Mutating a nanobody against DsbE

The target is the thioredoxin domain of the thiol:disulfide interchange protein DsbE from Xylella fastidiosa: ALLGKPAPNFSLPLLHDPSLQISNTDLAGAPYLLHVWGSWCAACATEQPVLTHFALSKRVRVIGYNWKDRREDALQWLEQLGNPYLAVVSDPEGKTAMDWGVTAAPTTFLIDGRGIVRWHHKGALNQQIIEHKLLPILA

The starting nanobody, numbered sequentially rather than by an antibody scheme, is: QVQLQESGGGLVQPGGSLRLSCAASGTNVRRSLMGWYRQAPGKERELVASINSFGLIWYAESVEGRFTISRDNVKNTLYLQMNSLKPEDTAMYYCRDVDRSSWGQGTQVTVSS

Structure prediction before any mutation:
């Protein structure tokens, strides 16, 4: 439903420093993935090695969107599993995610440098999805 | 209040190098998501490099392998080392503290023969 349209606005606190916020307009100027996850999400944990290896390729900025989660749990999860994200925003009650139509984690959006949604994937990423669906859009 | 002051721009021939500096006050470059942006005449401002508080770095494909972002936490200064410059790198370059939505005034880089 959002494909080809401007991404919904958000302005959310940073997970690592809640006194600061990042908005979607702060992220303009280059493409990014917005990756919706939670420490409670088993599929997110299974996905983590694939996402981390892709983030290390630096083909695109990967922005974490911590959804319906407790901050302490999210921080511990990142410490234990690794942090592939350039920045992580926090939406602990999930209100902003409703504008994005998010109903489950993991969910990934690709947003271009002008803020347009170019790709949406519900469910865990794997190497085949990255290689055959995501990378062609980035090329 | 955050203040960002860029310097180091200038005129350079293709293939040359420049090092841009961004002196910061009112913020800590080590603790912020910092970025270098550029805007050529008639074009939208684009992100060319970023570095977060953990040292994770990202580069635009157009500059990968040629530009290096770094910071000096003691001097509270962000750098952009630009090597193998091309005419298409000509632009006004801006430093930004993304966490605080703050911009510098910019420094001009011109690459021409």
């Amino acid at each position: 439903a959002l494909l080809g349209k401007p991404a919904p606005n958000f302005s959310l606190p940073l997970l690592h420093d809640p006194s600061l916020q990042i908005s979607n307009t702060d992220l303009a100027g280059a493409p990014y993935l917005l990756h919706v996850w939670g420490s409670w999400c088993a599929a997110c944990a299974t996905e983590q090695p694939v996402l981390t290896h892709f983030a290390l390729s630096k083909r695109v900025r990967v922005i974490g969107y911590n959804w319906k989660d407790r901050r302490e749990d999210a921080l511990q999860w990142l410490e234990q599993l690794g942090n592939p994200y350039l920045a992580v925003v926090s939406d602990p009650e999930g209100k902003t995610a409703m504008d994005w139509g998010v109903t489950a984690a993991p969910t990934t959006f690709l947003i271009d440098g002008r803020g347009i949604v170019r790709w949406h994937h519900k469910g865990a990423l794997n190497q085949q999805i990255i290689e055959h669906k995501l990378l062609p859009i980035l090329a | 209040q955050v203040q960002l002051q860029e310097s180091g721009g200038g005129l350079v021939q293709p293939g040359g190098s420049l090092r841009l500096s961004c002196a910061a006050s009112g913020t800590n470059v080590r603790r912020s998501l910092m970025g270098w942006y550029r805007q050529a005449p008639g074009k939208e401002r684009e992100l060319v490099a970023s570095i977060n508080s953990f040292g994770l770095i990202w580069y635009a494909e157009s500059v990968e392998g040629r530009f290096t972002i770094s910071r000096d936490n003691v001097k509270n200064t962000l750098y952009l080392q630009m090597n193998s410059l091309k005419p298409e790198d000509t632009a006004m370059y801006y430093c930004r503290d993304v966490d605080r939505s703050s911009w510098g005034q910019g420094t001009q880089v011109t690459v021409s023969s």

Every structure and outcome here comes from computation, not from laboratory measurement.

The first round tests Y59W in the nanobody's CDR2, where the tyrosine has no stable contact with the target. Predicted binding is essentially unchanged, so the starting design remains the incumbent, the best design so far. The tryptophan rests against the target's K58, but the added contact appears to be worth little.

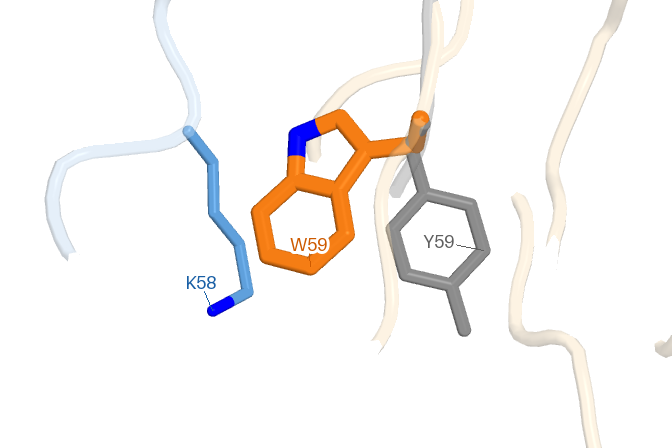
Y59W beside the target's K58, with the old side chain gray, the new one orange and target residues blue. Each close-up shows one of several predicted models, with close polar atoms joined by dashes; the text follows the consensus of the predictions, so the two can differ.

Round two replaces the same tyrosine with an acid, Y59E. The variant is predicted to bind better and becomes the incumbent. The glutamate makes no stable contact either, so contacts do not explain the gain. Longer-range attraction to the target's basic K58, R59 and R61 is one possibility.

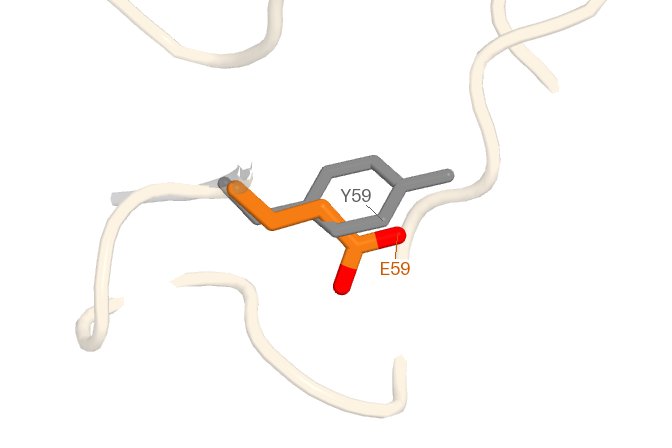
Y59E, with no target residue close enough to be drawn.

Round three makes S101D in CDR3, where the serine hydrogen-bonds to the target's D26. This design underperforms badly in silico and is discarded. It has no reliable modelled placement on the target. Putting one carboxylate beside another may be unfavorable, although this result alone cannot establish the cause.

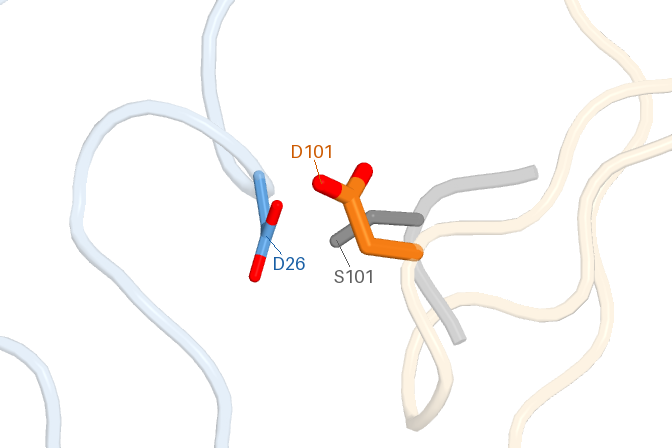
S101D and the target's D26.

Round four pairs F54E with L56I in CDR2. The phenylalanine lies against the target's H16, and the leucine against its L86. The pair performs about as well as the incumbent in silico and is not kept. E54 only grazes the target's N83, while I56 brushes N83 through L86. Neither original contact seems essential, though the two mutations could offset each other.

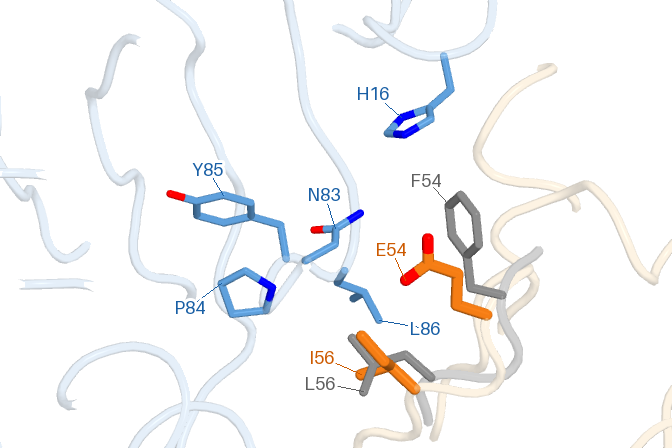
F54E and L56I with the target's H16, N83, P84, Y85 and L86.

Round five introduces D99S in CDR3, where the aspartate sits against the target's L14 and L20. The mutant outperforms the incumbent in silico and replaces it. The serine keeps the L20 contact and forms a backbone-to-backbone hydrogen bond with the target's Q21. Elsewhere, the nanobody's R31 gains a salt bridge to the target's D17, and its V98 meets D26. Removing a charge from beside two leucines probably lets the loop settle more comfortably.

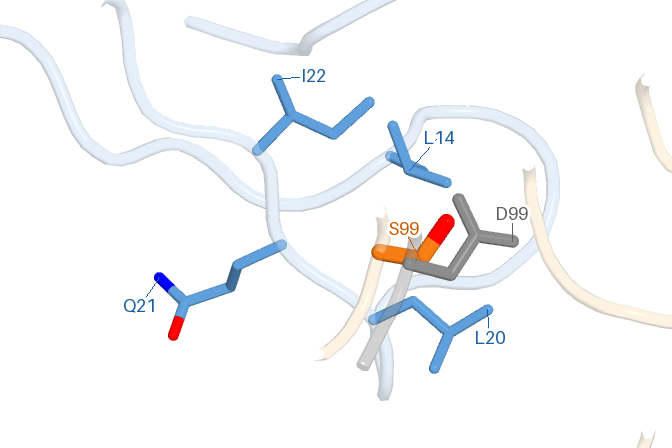
D99S with the target's L14, L20, Q21 and I22.

In round six, F54Y adds a hydroxyl to the ring that touches the target's H16. Predicted binding barely moves, and the incumbent stays. The tyrosine retains H16, contacts the target's N83, and hydrogen-bonds to both N83 and the backbone of Y85. These bonds may merely replace ones the same groups would make with water.

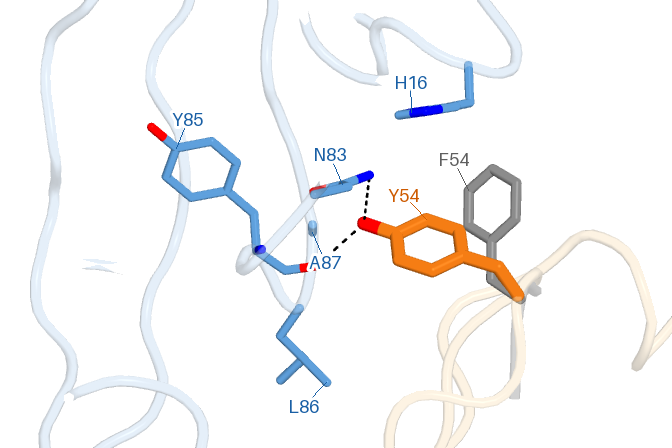
F54Y with the target's H16, N83, Y85, L86 and A87.

Round seven combines R31F in CDR1 with L56F in CDR2. The arginine forms the salt bridge to the target's D17, and the leucine touches its L86. The double mutant is predicted to bind worse and is set aside. F31 hardly reaches the target's L20, F56 lies against N83 instead of L86, and the backbone bond from the nanobody's S99 to Q21 disappears. Losing the salt bridge is a plausible cost, but neither mutation can be blamed alone.

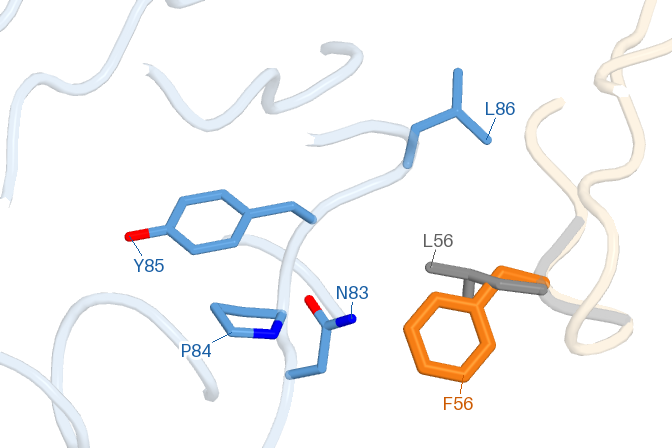
L56F with the target's N83, P84, Y85 and L86.

Round eight tests W58Q in CDR2. The tryptophan covers the target's A30, V60 and R61 and hydrogen-bonds to the backbone of its K58. Predicted binding is far worse, so the tryptophan stays. The variant has no dependable modelled position on the target. Glutamine can donate a hydrogen bond, but it presumably cannot replace the broad, flat surface of an indole ring.

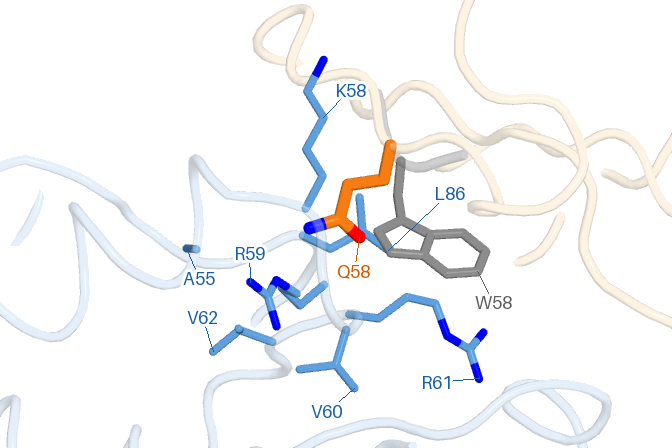
W58Q with the target's A55, K58, R59, V60, R61, V62 and L86.

Round nine makes N52T in CDR2, where the asparagine rests on the target's L86 and hydrogen-bonds to its backbone. The variant falls far below the incumbent in silico and is dropped. No trustworthy arrangement of the complex emerges. Threonine is also polar, but it is shorter and branched, and may not reach that backbone.

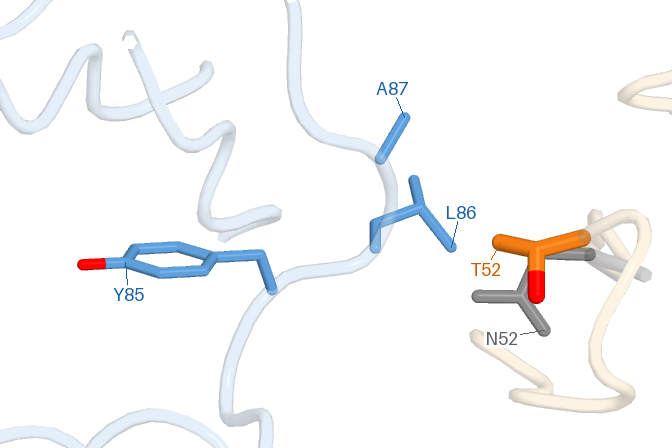
N52T with the target's Y85, L86 and A87.

Round ten exchanges the same asparagine, with its bond to the target's L86, for histidine: N52H. This design is also predicted to bind much worse and is not retained. Its placement is again uncertain. Since both a shorter and a bulkier polar residue fare poorly, the site seems to need the particular geometry of asparagine's amide.

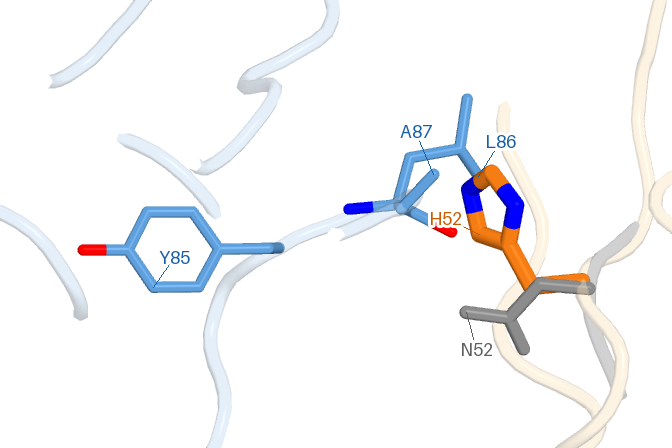
N52H laid onto the earlier design's pose, with the target's Y85, L86 and A87.

Round eleven brings together V29I in CDR1 and V98I in CDR3. V29 has no lasting target contact, whereas V98 touches the target's D26. The pair outperforms the incumbent in silico, and both mutations are carried forward. I29 still has no stable contact and I98 still touches D26, so the contacts leave the gain unexplained. Slightly larger side chains might steady the loops or fill space better, but their contributions cannot be separated.

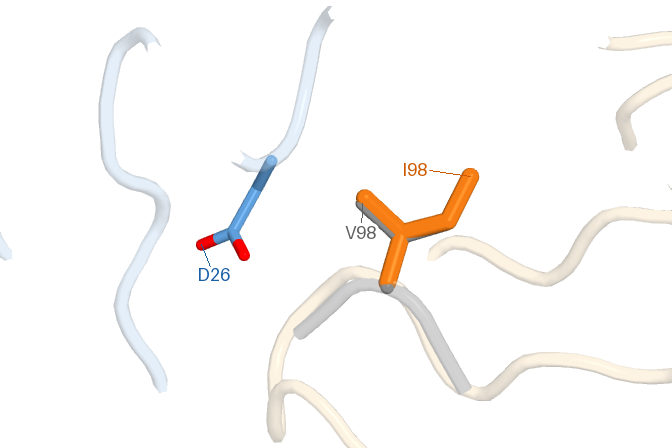
V98I and the target's D26.

Round twelve tries W58D. In the incumbent, this tryptophan lies against the target's A30, K58 and R61 and still bonds to the K58 backbone. The mutant underperforms by a wide margin in silico and is rejected. It cannot be placed with confidence. An acid might seem suited to this basic patch, but together with W58Q the result suggests that a large ring matters more than charge here.

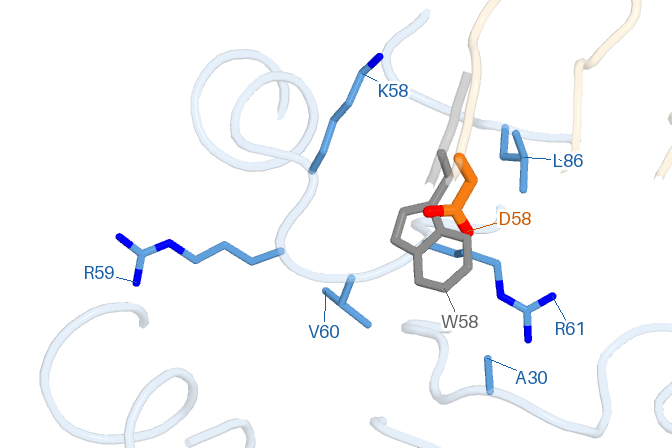
W58D with the target's A30, K58, R59, V60, R61 and L86.

Round thirteen combines I57A in CDR2 with S101D in CDR3. I57 hydrogen-bonds through its backbone to the target's K58, and S101 bonds to its D26. Predicted binding is about level with that of the incumbent, which stays. A57 preserves the bond, as a main-chain interaction allows, while D101 sits near the like charge of D26. The nanobody's L33 gains contact with the target's I22, and its E44 stops packing against R114. The severe penalty of round three evidently depends on context: I57A or the mutations adopted since may compensate, and charge repulsion cannot be the whole explanation.

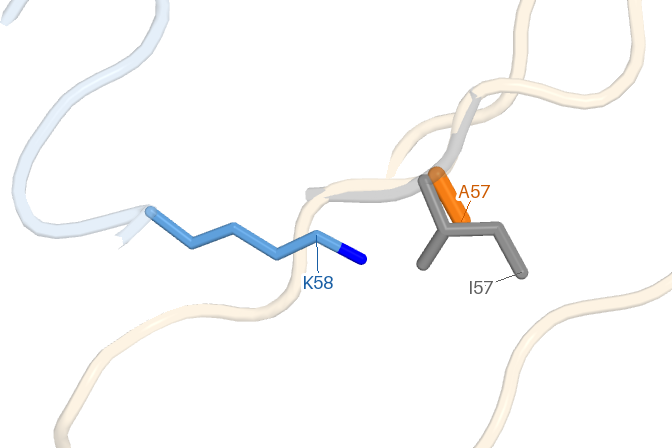
I57A and the target's K58.

Round fourteen pairs S32Y in CDR1 with N52H in CDR2. The serine only skims the target's L20, while the asparagine now bonds to the backbone of both Y85 and L86. The variant is predicted to bind far worse and is abandoned. It yields no credible model of the complex. N52H alone was already costly, so little can be learned about S32Y.

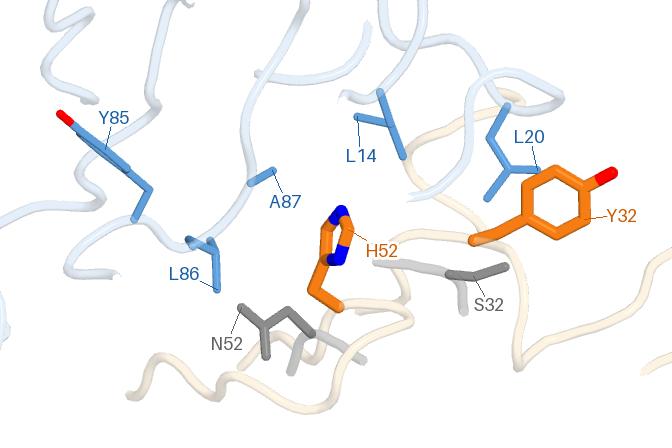
S32Y and N52H with the target's L14, L20, Y85, L86 and A87.

Round fifteen makes S99M, replacing the CDR3 serine that touches the target's L20 and pairs with the Q21 backbone. In silico it underperforms heavily, and the serine is retained. The variant's position on the target is unresolved. Although methionine suits leucine neighbors chemically, it may be too long to fit while the backbones stay paired.

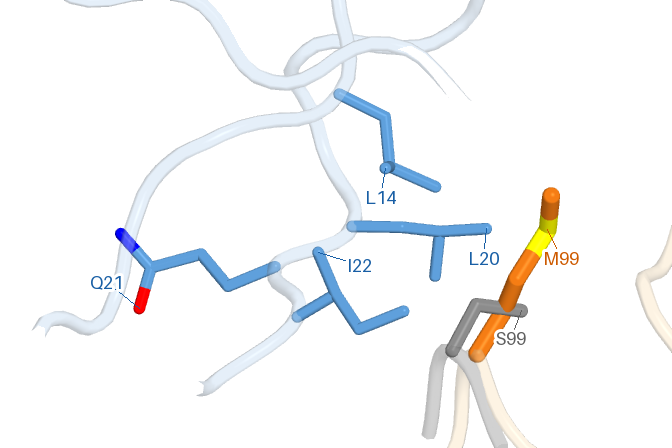
S99M with the target's L14, L20, Q21 and I22.

Round sixteen tests S99T at that same contact with the target's L20 and Q21. The variant is predicted to bind about as well as the incumbent and does not displace it. Threonine keeps the backbone bond and touches the target's L14, L20 and I22. There seems to be room for one more methyl group, but no clear reward for it.

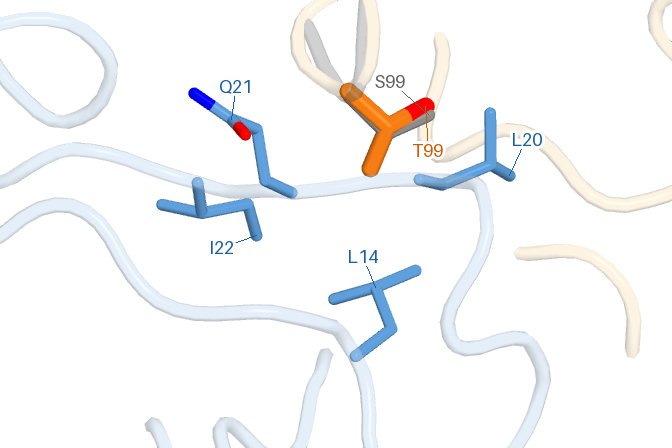
S99T with the target's L14, L20, Q21 and I22.

The best design overall is the incumbent from round eleven, which carries V29I, Y59E, V98I and D99S. It is predicted to bind far better than the starting nanobody, with a confidently modelled interface.

Its sequence is: QVQLQESGGGLVQPGGSLRLSCAASGTNIRRSLMGWYRQAPGKERELVASINSFGLIWEAESVEGRFTISRDNVKNTLYLQMNSLKPEDTAMYYCRDISRSSWGQGTQVTVSS

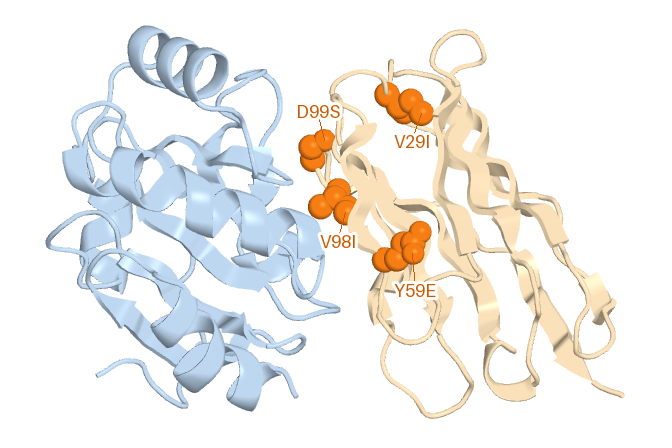
The final complex, with the target pale blue, the nanobody pale orange and side chains that differ from the start as orange spheres.

Against this target, the predictions most clearly favor two CDR2 residues: tryptophan at 58, spread over the target's A30, K58 and R61, and asparagine at 52, bonded to the backbone of its Y85 and L86. They also favor a small, uncharged residue at nanobody position 99, beside the target's L20 and Q21. Glutamate at 59 and the isoleucine pair at 29 and 98 help for less certain reasons.

The modelled interface also uses salt bridges from the nanobody's R31, E44 and R96 to the target's D17, R114 and D26, respectively, and nonpolar contacts from its L33 to L86 and its L47 to G29, A30 and R61. None of these was tested in isolation. Nanobody position 54 appears tolerant, and extra contacts there bring no predicted gain. The predictions argue against small polar replacements for W58, threonine or histidine at 52, a long side chain at 99, and paired phenylalanines at 31 and 56. Aspartate at 101 is a risk that depends on the rest of the design.